Designing a nanobody against a bee barrier-to-autointegration factor-like protein

How does a binder grip a surface where charged side chains, comfortable in water, lie beside nonpolar ones? This largely helical site on the barrier-to-autointegration factor-like protein from Anthophila poses that problem: covering its greasy parts risks stripping water from polar groups that then need new partners.

The target sequence: MSSTSQKHKNFVAEPMGDKPVTDLAGVGEVLGRRLEAAGFDKAYVVLGQYLVLKKNRELFQEWMKDACSANAKQSSDCYQCLSDWCEEFL

The starting nanobody (VHH): QVQLVETGGGLVQPGGSLRLSCTASGFPISRAGMHWVRQAPGKGLEWLSGIKAARGRTFYADSVKGRFTISRDNAKNTLYLQMNSLQPDDTAVYFCAKGFMSQGRLEANYWGQGTQVTVSS

Here is the predicted structure of the unmutated complex.
Amino acid sequence: MSSTSQKHKNFVAEPMGDKPVTDLAGVGEVLGRRLEAAGFDKAYVVLGQYLVLKKNRELFQEWMKDACSANAKQSSDCYQCLSDWCEEFL
Amino acid sequence: QVQLVETGGGLVQPGGSLRLSCTASGFPISRAGMHWVRQAPGKGLEWLSGIKAARGRTFYADSVKGRFTISRDNAKNTLYLQMNSLQPDDTAVYFCAKGFMSQGRLEANYWGQGTQVTVSS
Repeated sequence: MSSTSQKHKNFVAEPMGDKPVTDLAGVGEVLGRRLEAAGFDKAYVVLGQYLVLKKNRELFQEWMKDACSANAKQSSDCYQCLSDWCEEFL
Repeated sequence: QVQLVETGGGLVQPGGSLRLSCTASGFPISRAGMHWVRQAPGKGLEWLSGIKAARGRTFYADSVKGRFTISRDNAKNTLYLQMNSLQPDDTAVYFCAKGFMSQGRLEANYWGQGTQVTVSS
């Protein structure tokens, strides 16, 4: 039985607009501050990185580890959140 | 507040056709994934068809492919299901749902109340 978090469901439910990076599944306050400090303050900036990496899961998750010290679950949750969003809206 | 209201159900003979409507309020359906799901008497939910938010790409369960067509009218904020060649085992309550597919499963956050479709001679 698999279930996505409420945060994931909320993010994919609508276009992301100007939502802060902390609205992405897997990105809480700590990771959000680190991403903001690196220039990734909006969800759409992180989407840009995901797209530059051509939606490659391994490269994106490695980037999150390097950029904000994400653990495996956090980076996997964020990746899946962006992937589902792109399937709905791109 | 998000609401979904299905209409268009009824009694139809085998081989017949029926068009279901789902009127949405509280959000533009062009900006959400929309789906049709049915529940036959005594059975679980069966996902039938979906339409993607942005580009309107449609997709179908194998059991209804070729007989059912999902569409939407963004100006009326209404989702449709055209059902052709109906058979008795299509008898069910039909629901529309707002949600998305993730890893082969529908993750729906809003459902209509359903409309009954009965196919019998």

All structures and binding outcomes here come from computation, not experiment. Numbering runs sequentially along each chain rather than following an antibody scheme. Every round makes its substitutions in the current lead, the best nanobody so far.

1. What does p.Arg31Tyr + p.Asn109His do? Binder Arg31, in the CDR1 loop, rests on target Pro15, while Asn109 in CDR3 grazes target Ala13. Predicted affinity is essentially unchanged, so the starting design stays. Tyr31 keeps the proline contact, His109 lies against Ala13 and hydrogen-bonds to the target's Lys9 backbone, and binder Glu107 now leans on Lys9. Added contacts evidently need not bring a net gain.

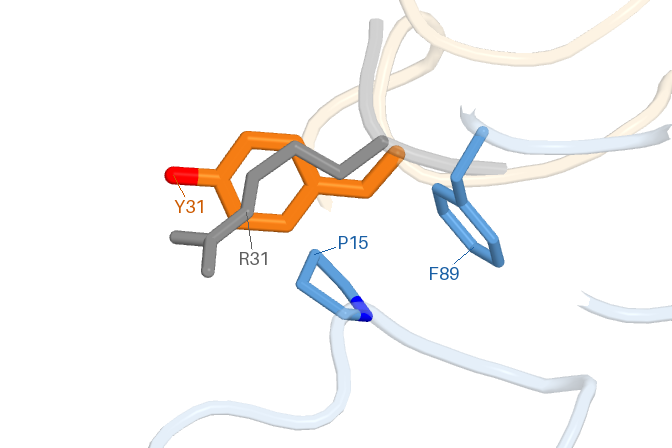
The p.Arg31Tyr substitution, with the old side chain gray, the new one orange, and target Pro15 and Phe89 blue. These views use one predicted model apiece and draw its polar contacts as dashes; the text follows the consensus of the predictions, so the two can differ.

2. How does p.Arg31Thr + p.Gln103Tyr fare? Arg31 covers target Pro15, and Gln103 in CDR3 sits against target Gln80. The modelled interface deteriorates sharply, leaving no reliable binding geometry. Threonine may be too short to cover the proline, or tyrosine too bulky beside Gln80.

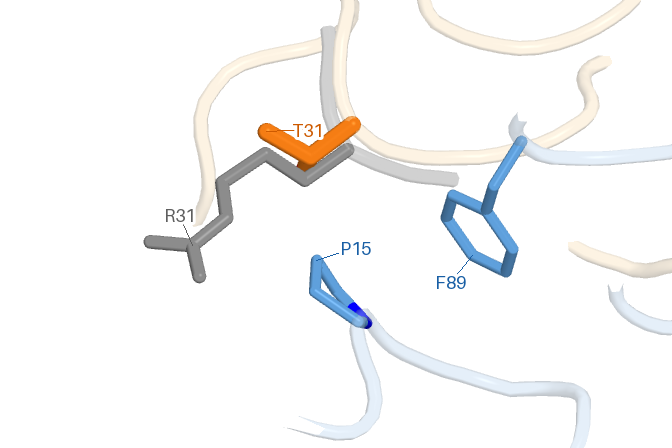
The p.Arg31Thr substitution beside target Pro15 and Phe89.

3. What follows from p.Ala32Gln + p.Ala53Asn? Ala32 in CDR1 brushes target Glu88. Ala53 in CDR2 nestles against target Glu88 and Phe89, sharing a backbone-to-backbone hydrogen bond with the former. This variant is predicted to bind more weakly, and its placement is uncertain. Larger polar side chains may obstruct the close approach that backbone pairing requires.

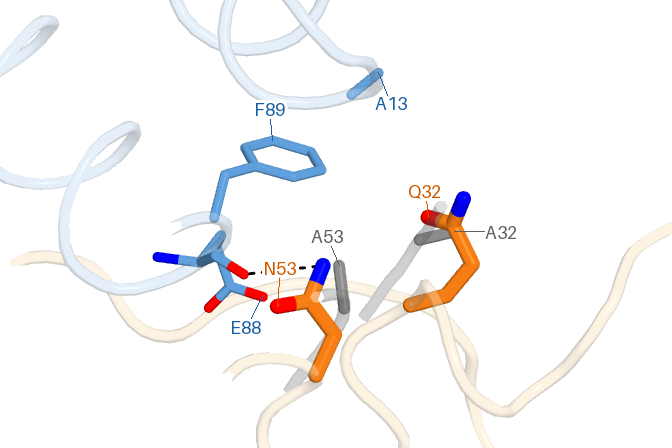
The p.Ala32Gln + p.Ala53Asn pair with target Ala13, Glu88 and Phe89.

4. How does the complex respond to p.Lys98Arg + p.Arg105Ser? Within CDR3, Lys98 hydrogen-bonds to the backbone of target Ala13, and Arg105 skims target Met1 and Ser2. Predicted affinity decreases, and new contacts cannot be assigned with confidence. Arginine preserves lysine's charge, but its broad, flat tip may fit that backbone site poorly. Losing Arg105 could also contribute.

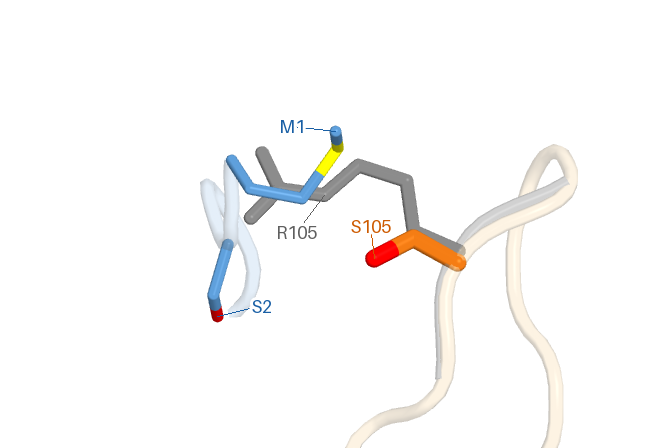
The p.Arg105Ser substitution with target Met1 and Ser2.

5. What about p.Phe100Tyr + p.Ser102Asn, both in CDR3? Phe100 lies among target His8, Lys9, Val12 and Asp84, and Ser102 hydrogen-bonds to that same aspartate. The pair is expected to reduce affinity greatly, and no dependable arrangement emerges. Tyrosine's hydroxyl may lack room or a partner, while the longer asparagine may be unable to reproduce serine's bond.

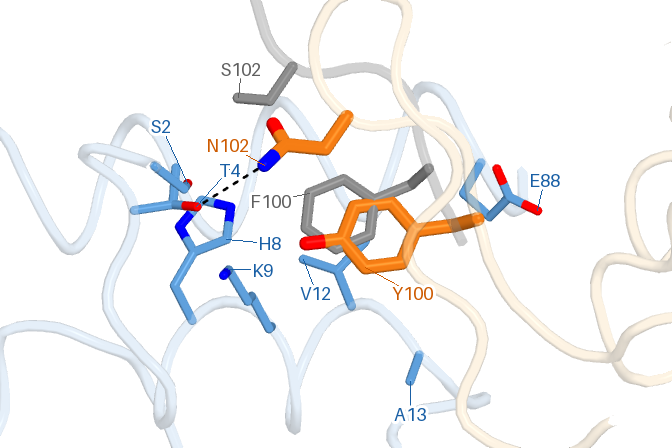
The p.Phe100Tyr + p.Ser102Asn pair amid target residues including His8, Lys9 and Val12.

6. Where does p.Phe100Trp + p.Arg105Leu take the design? It enlarges the ring lying between target His8, Lys9, Val12 and Asp84, and replaces the arginine near the target's N-terminus. The change is predicted to destabilize the complex severely, with no trustworthy orientation. Together with round 5, this suggests a space sized for phenylalanine, though neither round changes that residue alone.

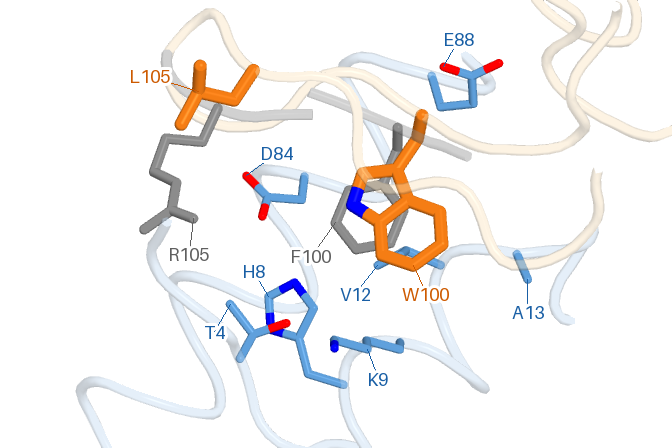
The p.Phe100Trp + p.Arg105Leu pair with target residues including His8, Lys9, Val12 and Asp84.

7. What is the effect of p.Gly33His + p.Glu107Arg? The backbone of Gly33 in CDR1 hydrogen-bonds to target Glu88, and Glu107 in CDR3 forms a salt bridge with target Lys9. Predicted affinity decreases steeply, and the binder's position is unresolved. Histidine may crowd Glu88, and the charge reversal would turn attraction to Lys9 into repulsion.

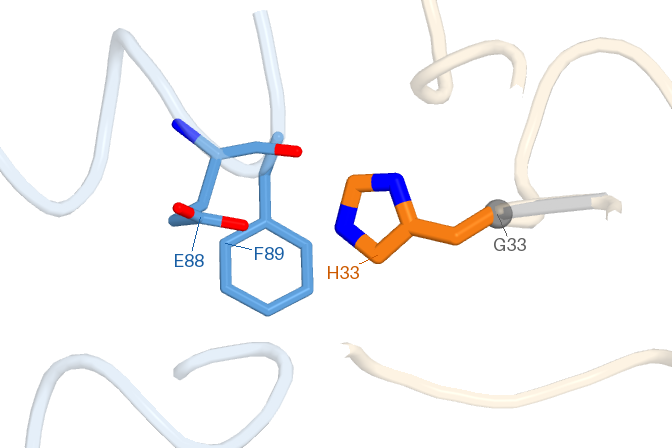
The p.Gly33His substitution near target Glu88 and Phe89, with the old binder overlaid on the new pose.

8. How does p.Lys52His + p.Arg105Tyr compare? Lys52 in CDR2 lies along target Glu88 and forms a salt bridge with it, whereas Arg105 hardly reaches the target. The modelled interface holds roughly level, so the current lead stays. His52 hydrogen-bonds to Glu88 and rests on target Glu87, and Tyr105 finds no lasting partner. Binder Glu107 gains a hydrogen bond to target Ser2 as Arg31 leaves target Pro15. These exchanges may simply cancel.

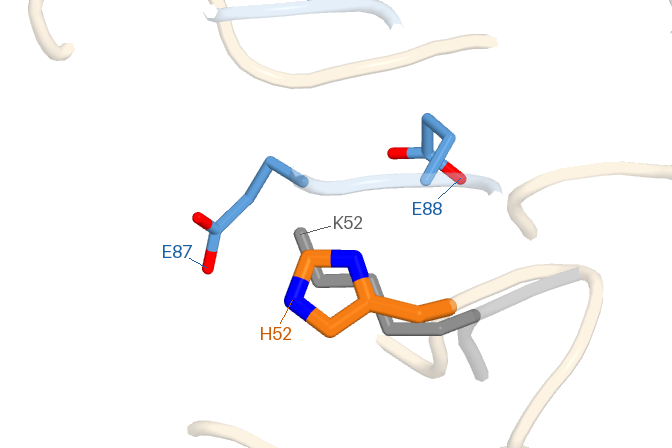
The p.Lys52His substitution beside target Glu87 and Glu88.

9. What happens with p.Met34Thr + p.Gln103Ser? Met34 in CDR1 has no consistent target contact, while Gln103 meets target Gln80. The pair is expected to reduce affinity, and the docking becomes uncertain. Serine may fall short of Gln80, but position 34 usually points into a nanobody's core, so threonine could instead disturb the loop's support.

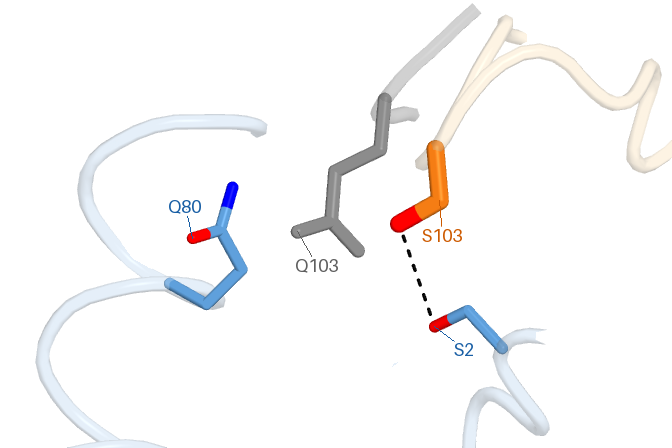
The p.Gln103Ser substitution with target Ser2 and Gln80.

10. What comes of p.Lys52Tyr + p.Ser102Tyr? Both original residues engage target acids, Lys52 pairing with Glu88 and Ser102 with Asp84. The variant is predicted to bind far more weakly, without a credible placement. Since position 52 accepts histidine's ring in round 8, crowding at 102 is a plausible cause, although either tyrosine could be responsible.

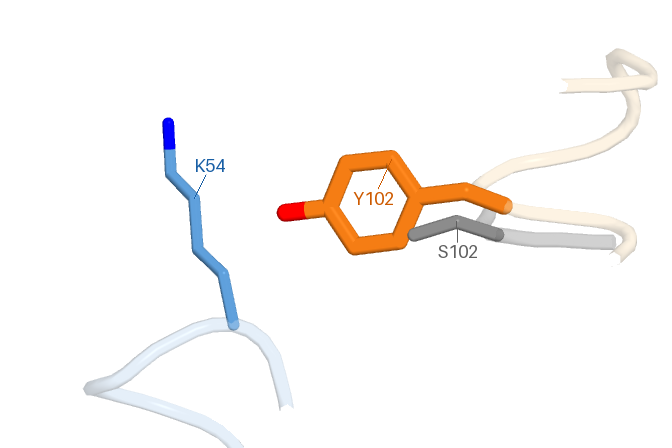
The p.Ser102Tyr substitution with target Lys54, the old binder superimposed on the new pose.

11. How does p.Leu106Phe + p.Asn109His play out? Leu106 in CDR3 makes no sustained contact, and Asn109 only brushes target Ala13. The modelled interface improves, and both substitutions enter the current lead. His109 hydrogen-bonds to the target's Lys9 backbone and presses against Lys9 and Ala13, although binder Gly33 loses its bond to target Glu88. Phe106 has no steady partner either. Because His109 also appears in the neutral round 1, Phe106 may help by shaping the loop, or Tyr31 may have masked a benefit there.

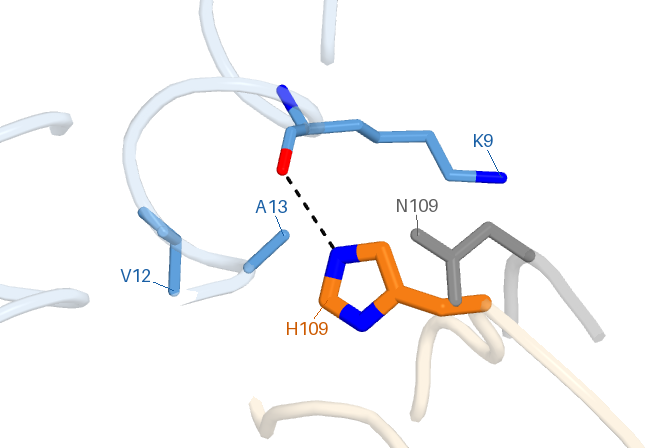
The p.Asn109His substitution with target Lys9, Val12 and Ala13.

12. What does p.Ser102Ala + p.His109Arg do to this design? Ser102 bonds to target Asp84, and His109 engages target Lys9 and Ala13. The modelled interface deteriorates markedly, leaving the contacts undetermined. Alanine lacks the hydroxyl that Asp84 accepts a bond from, and arginine would bring positive charge close to Lys9. Either could explain the loss.

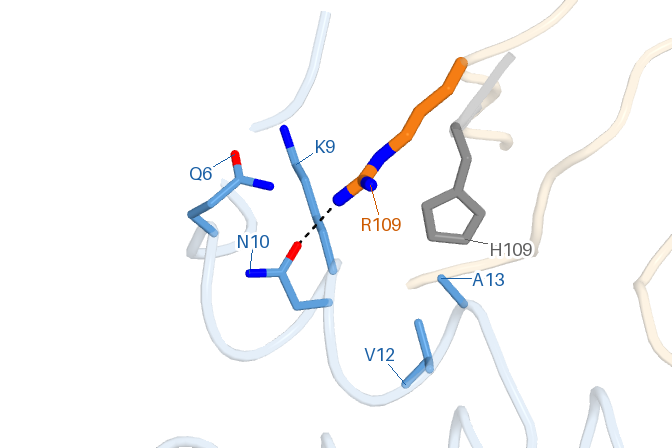
The p.His109Arg substitution among target Gln6, Lys9, Asn10, Val12 and Ala13.

13. And p.Gly33Tyr + p.Arg55Trp? In the current lead, Gly33 only just reaches target Glu88, and Arg55 in CDR2 grazes target Leu90. The pair is predicted to destabilize the complex greatly, and no convincing geometry results. As in round 7, a ring replaces glycine, suggesting that position 33 has little room, though tryptophan may share the blame.

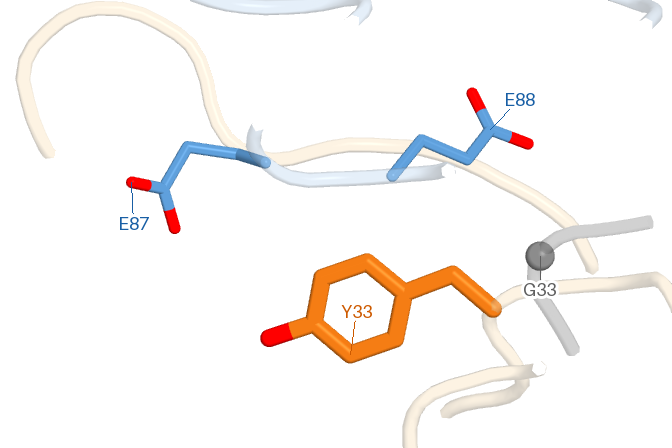
The p.Gly33Tyr substitution near target Glu87 and Glu88.

14. What results from p.Lys52Arg + p.Gln103Gly? Lys52 now rests on target Glu87, while Gln103 touches target Gln80 and hydrogen-bonds to target Ser2. Predicted affinity increases, and both substitutions carry forward. Arg52 forms salt bridges with target Glu87 and Glu88, and the backbones of binder Gly33 and Ala53 gain bonds to Glu88. Gly103 has no stable contact, and binder Phe100 slips off target Asp84 and Glu88. Arginine's ability to span neighbouring acids may outweigh those losses, though glycine's flexibility could also matter.

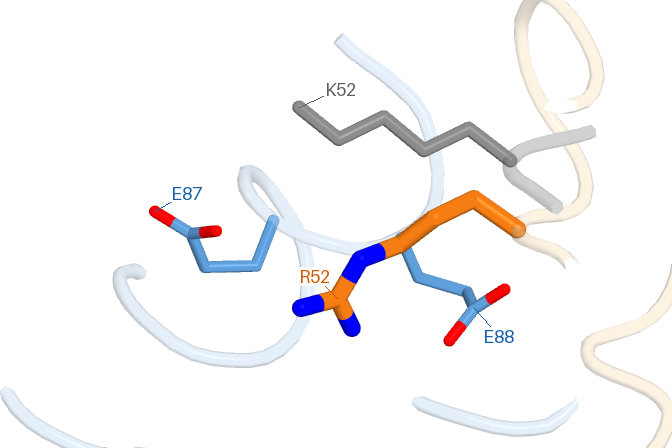
The p.Lys52Arg substitution beside target Glu87 and Glu88.

15. How does p.Ile51Lys + p.Arg105Met turn out? Ile51 in CDR2 has only a glancing contact with target Glu88, as Arg105 does with target Ser2. The variant is predicted to bind more weakly and is set aside. Lys51 still scarcely reaches Glu88, and Met105 has no regular partner. The contacts do not explain the decline, but charge at the normally inward-facing position 51 might unsettle the loop.

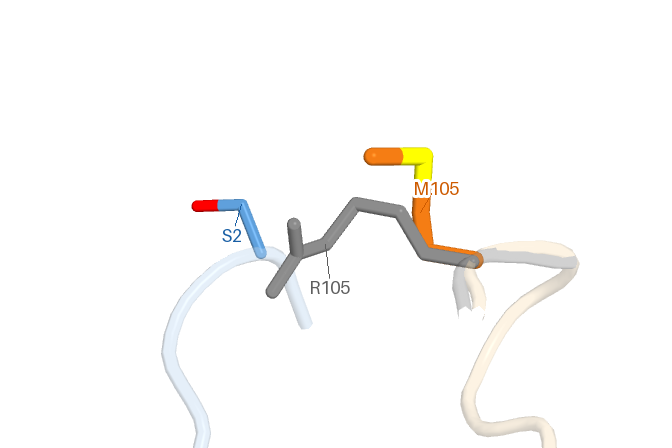
The p.Arg105Met substitution with target Ser2.

16. What does p.Ala54Phe + p.Gly103Gln bring? Ala54 in CDR2 pairs its backbone with that of target Glu88 and touches target Phe89, while Gly103 has no firm contact. The pair is expected to enhance affinity and joins the current lead. Phe54 trades the backbone bond for a position against target Pro15 and Phe89, and the restored Gln103 meets target Gln80 again. Binder Arg57 bonds to the target's Leu90 backbone, Phe100 regains target Asp84, and Glu107 meets target Thr4, while Ala53 packs less against Glu88. Burying nonpolar surface under the new ring is a likely contributor, but the returning glutamine may help too.

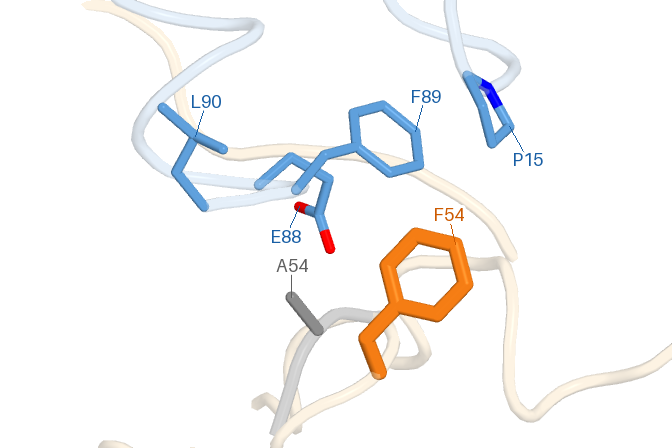
The p.Ala54Phe substitution with target Pro15, Glu88, Phe89 and Leu90.

The best design overall comes from round 16. It carries p.Lys52Arg + p.Ala54Phe + p.Leu106Phe + p.Asn109His, has a confidently modelled interface, and is predicted to bind far more tightly than the starting nanobody.

Its sequence: QVQLVETGGGLVQPGGSLRLSCTASGFPISRAGMHWVRQAPGKGLEWLSGIRAFRGRTFYADSVKGRFTISRDNAKNTLYLQMNSLQPDDTAVYFCAKGFMSQGRFEAHYWGQGTQVTVSS

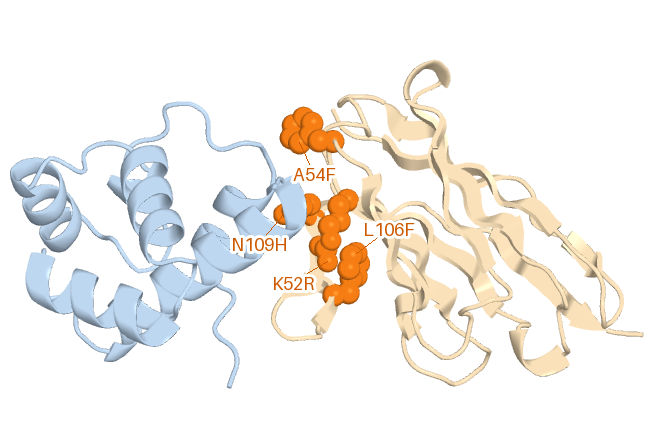
The whole final complex, with the target pale blue, the binder pale orange, and side chains that differ from the start as orange spheres.

So what does this target want? At its acidic C-terminal end, the predictions favor a hydrogen-bond donor at binder position 52, with arginine forming a salt bridge to target Glu87 in the final model. They favor small residues at 33 and 53, whose backbones bond to target Glu88, and a nonpolar ring at 54 over target Pro15 and Phe89. Binder Arg55 and Arg57 add hydrogen bonds to the target's terminal backbone.

In CDR3, the predictions favor Phe100 against target His8, Lys9, Val12 and Asp84, the small hydroxyl of Ser102 for Asp84, and Lys98 and His109 for the backbones of target Ala13 and Lys9, respectively. Gln103 meets target Gln80 but appears negotiable, and any benefit from Phe106 looks indirect.

The predictions disfavor designs with rings at binder position 33, larger polar residues at 32 and 53, bigger aromatics at 100, replacements for Ser102, arginine at 98, 107 or 109, or polar residues at the probably inward-facing 34 and 51. Because every substitution arrives with a partner, each of these preferences remains an inference.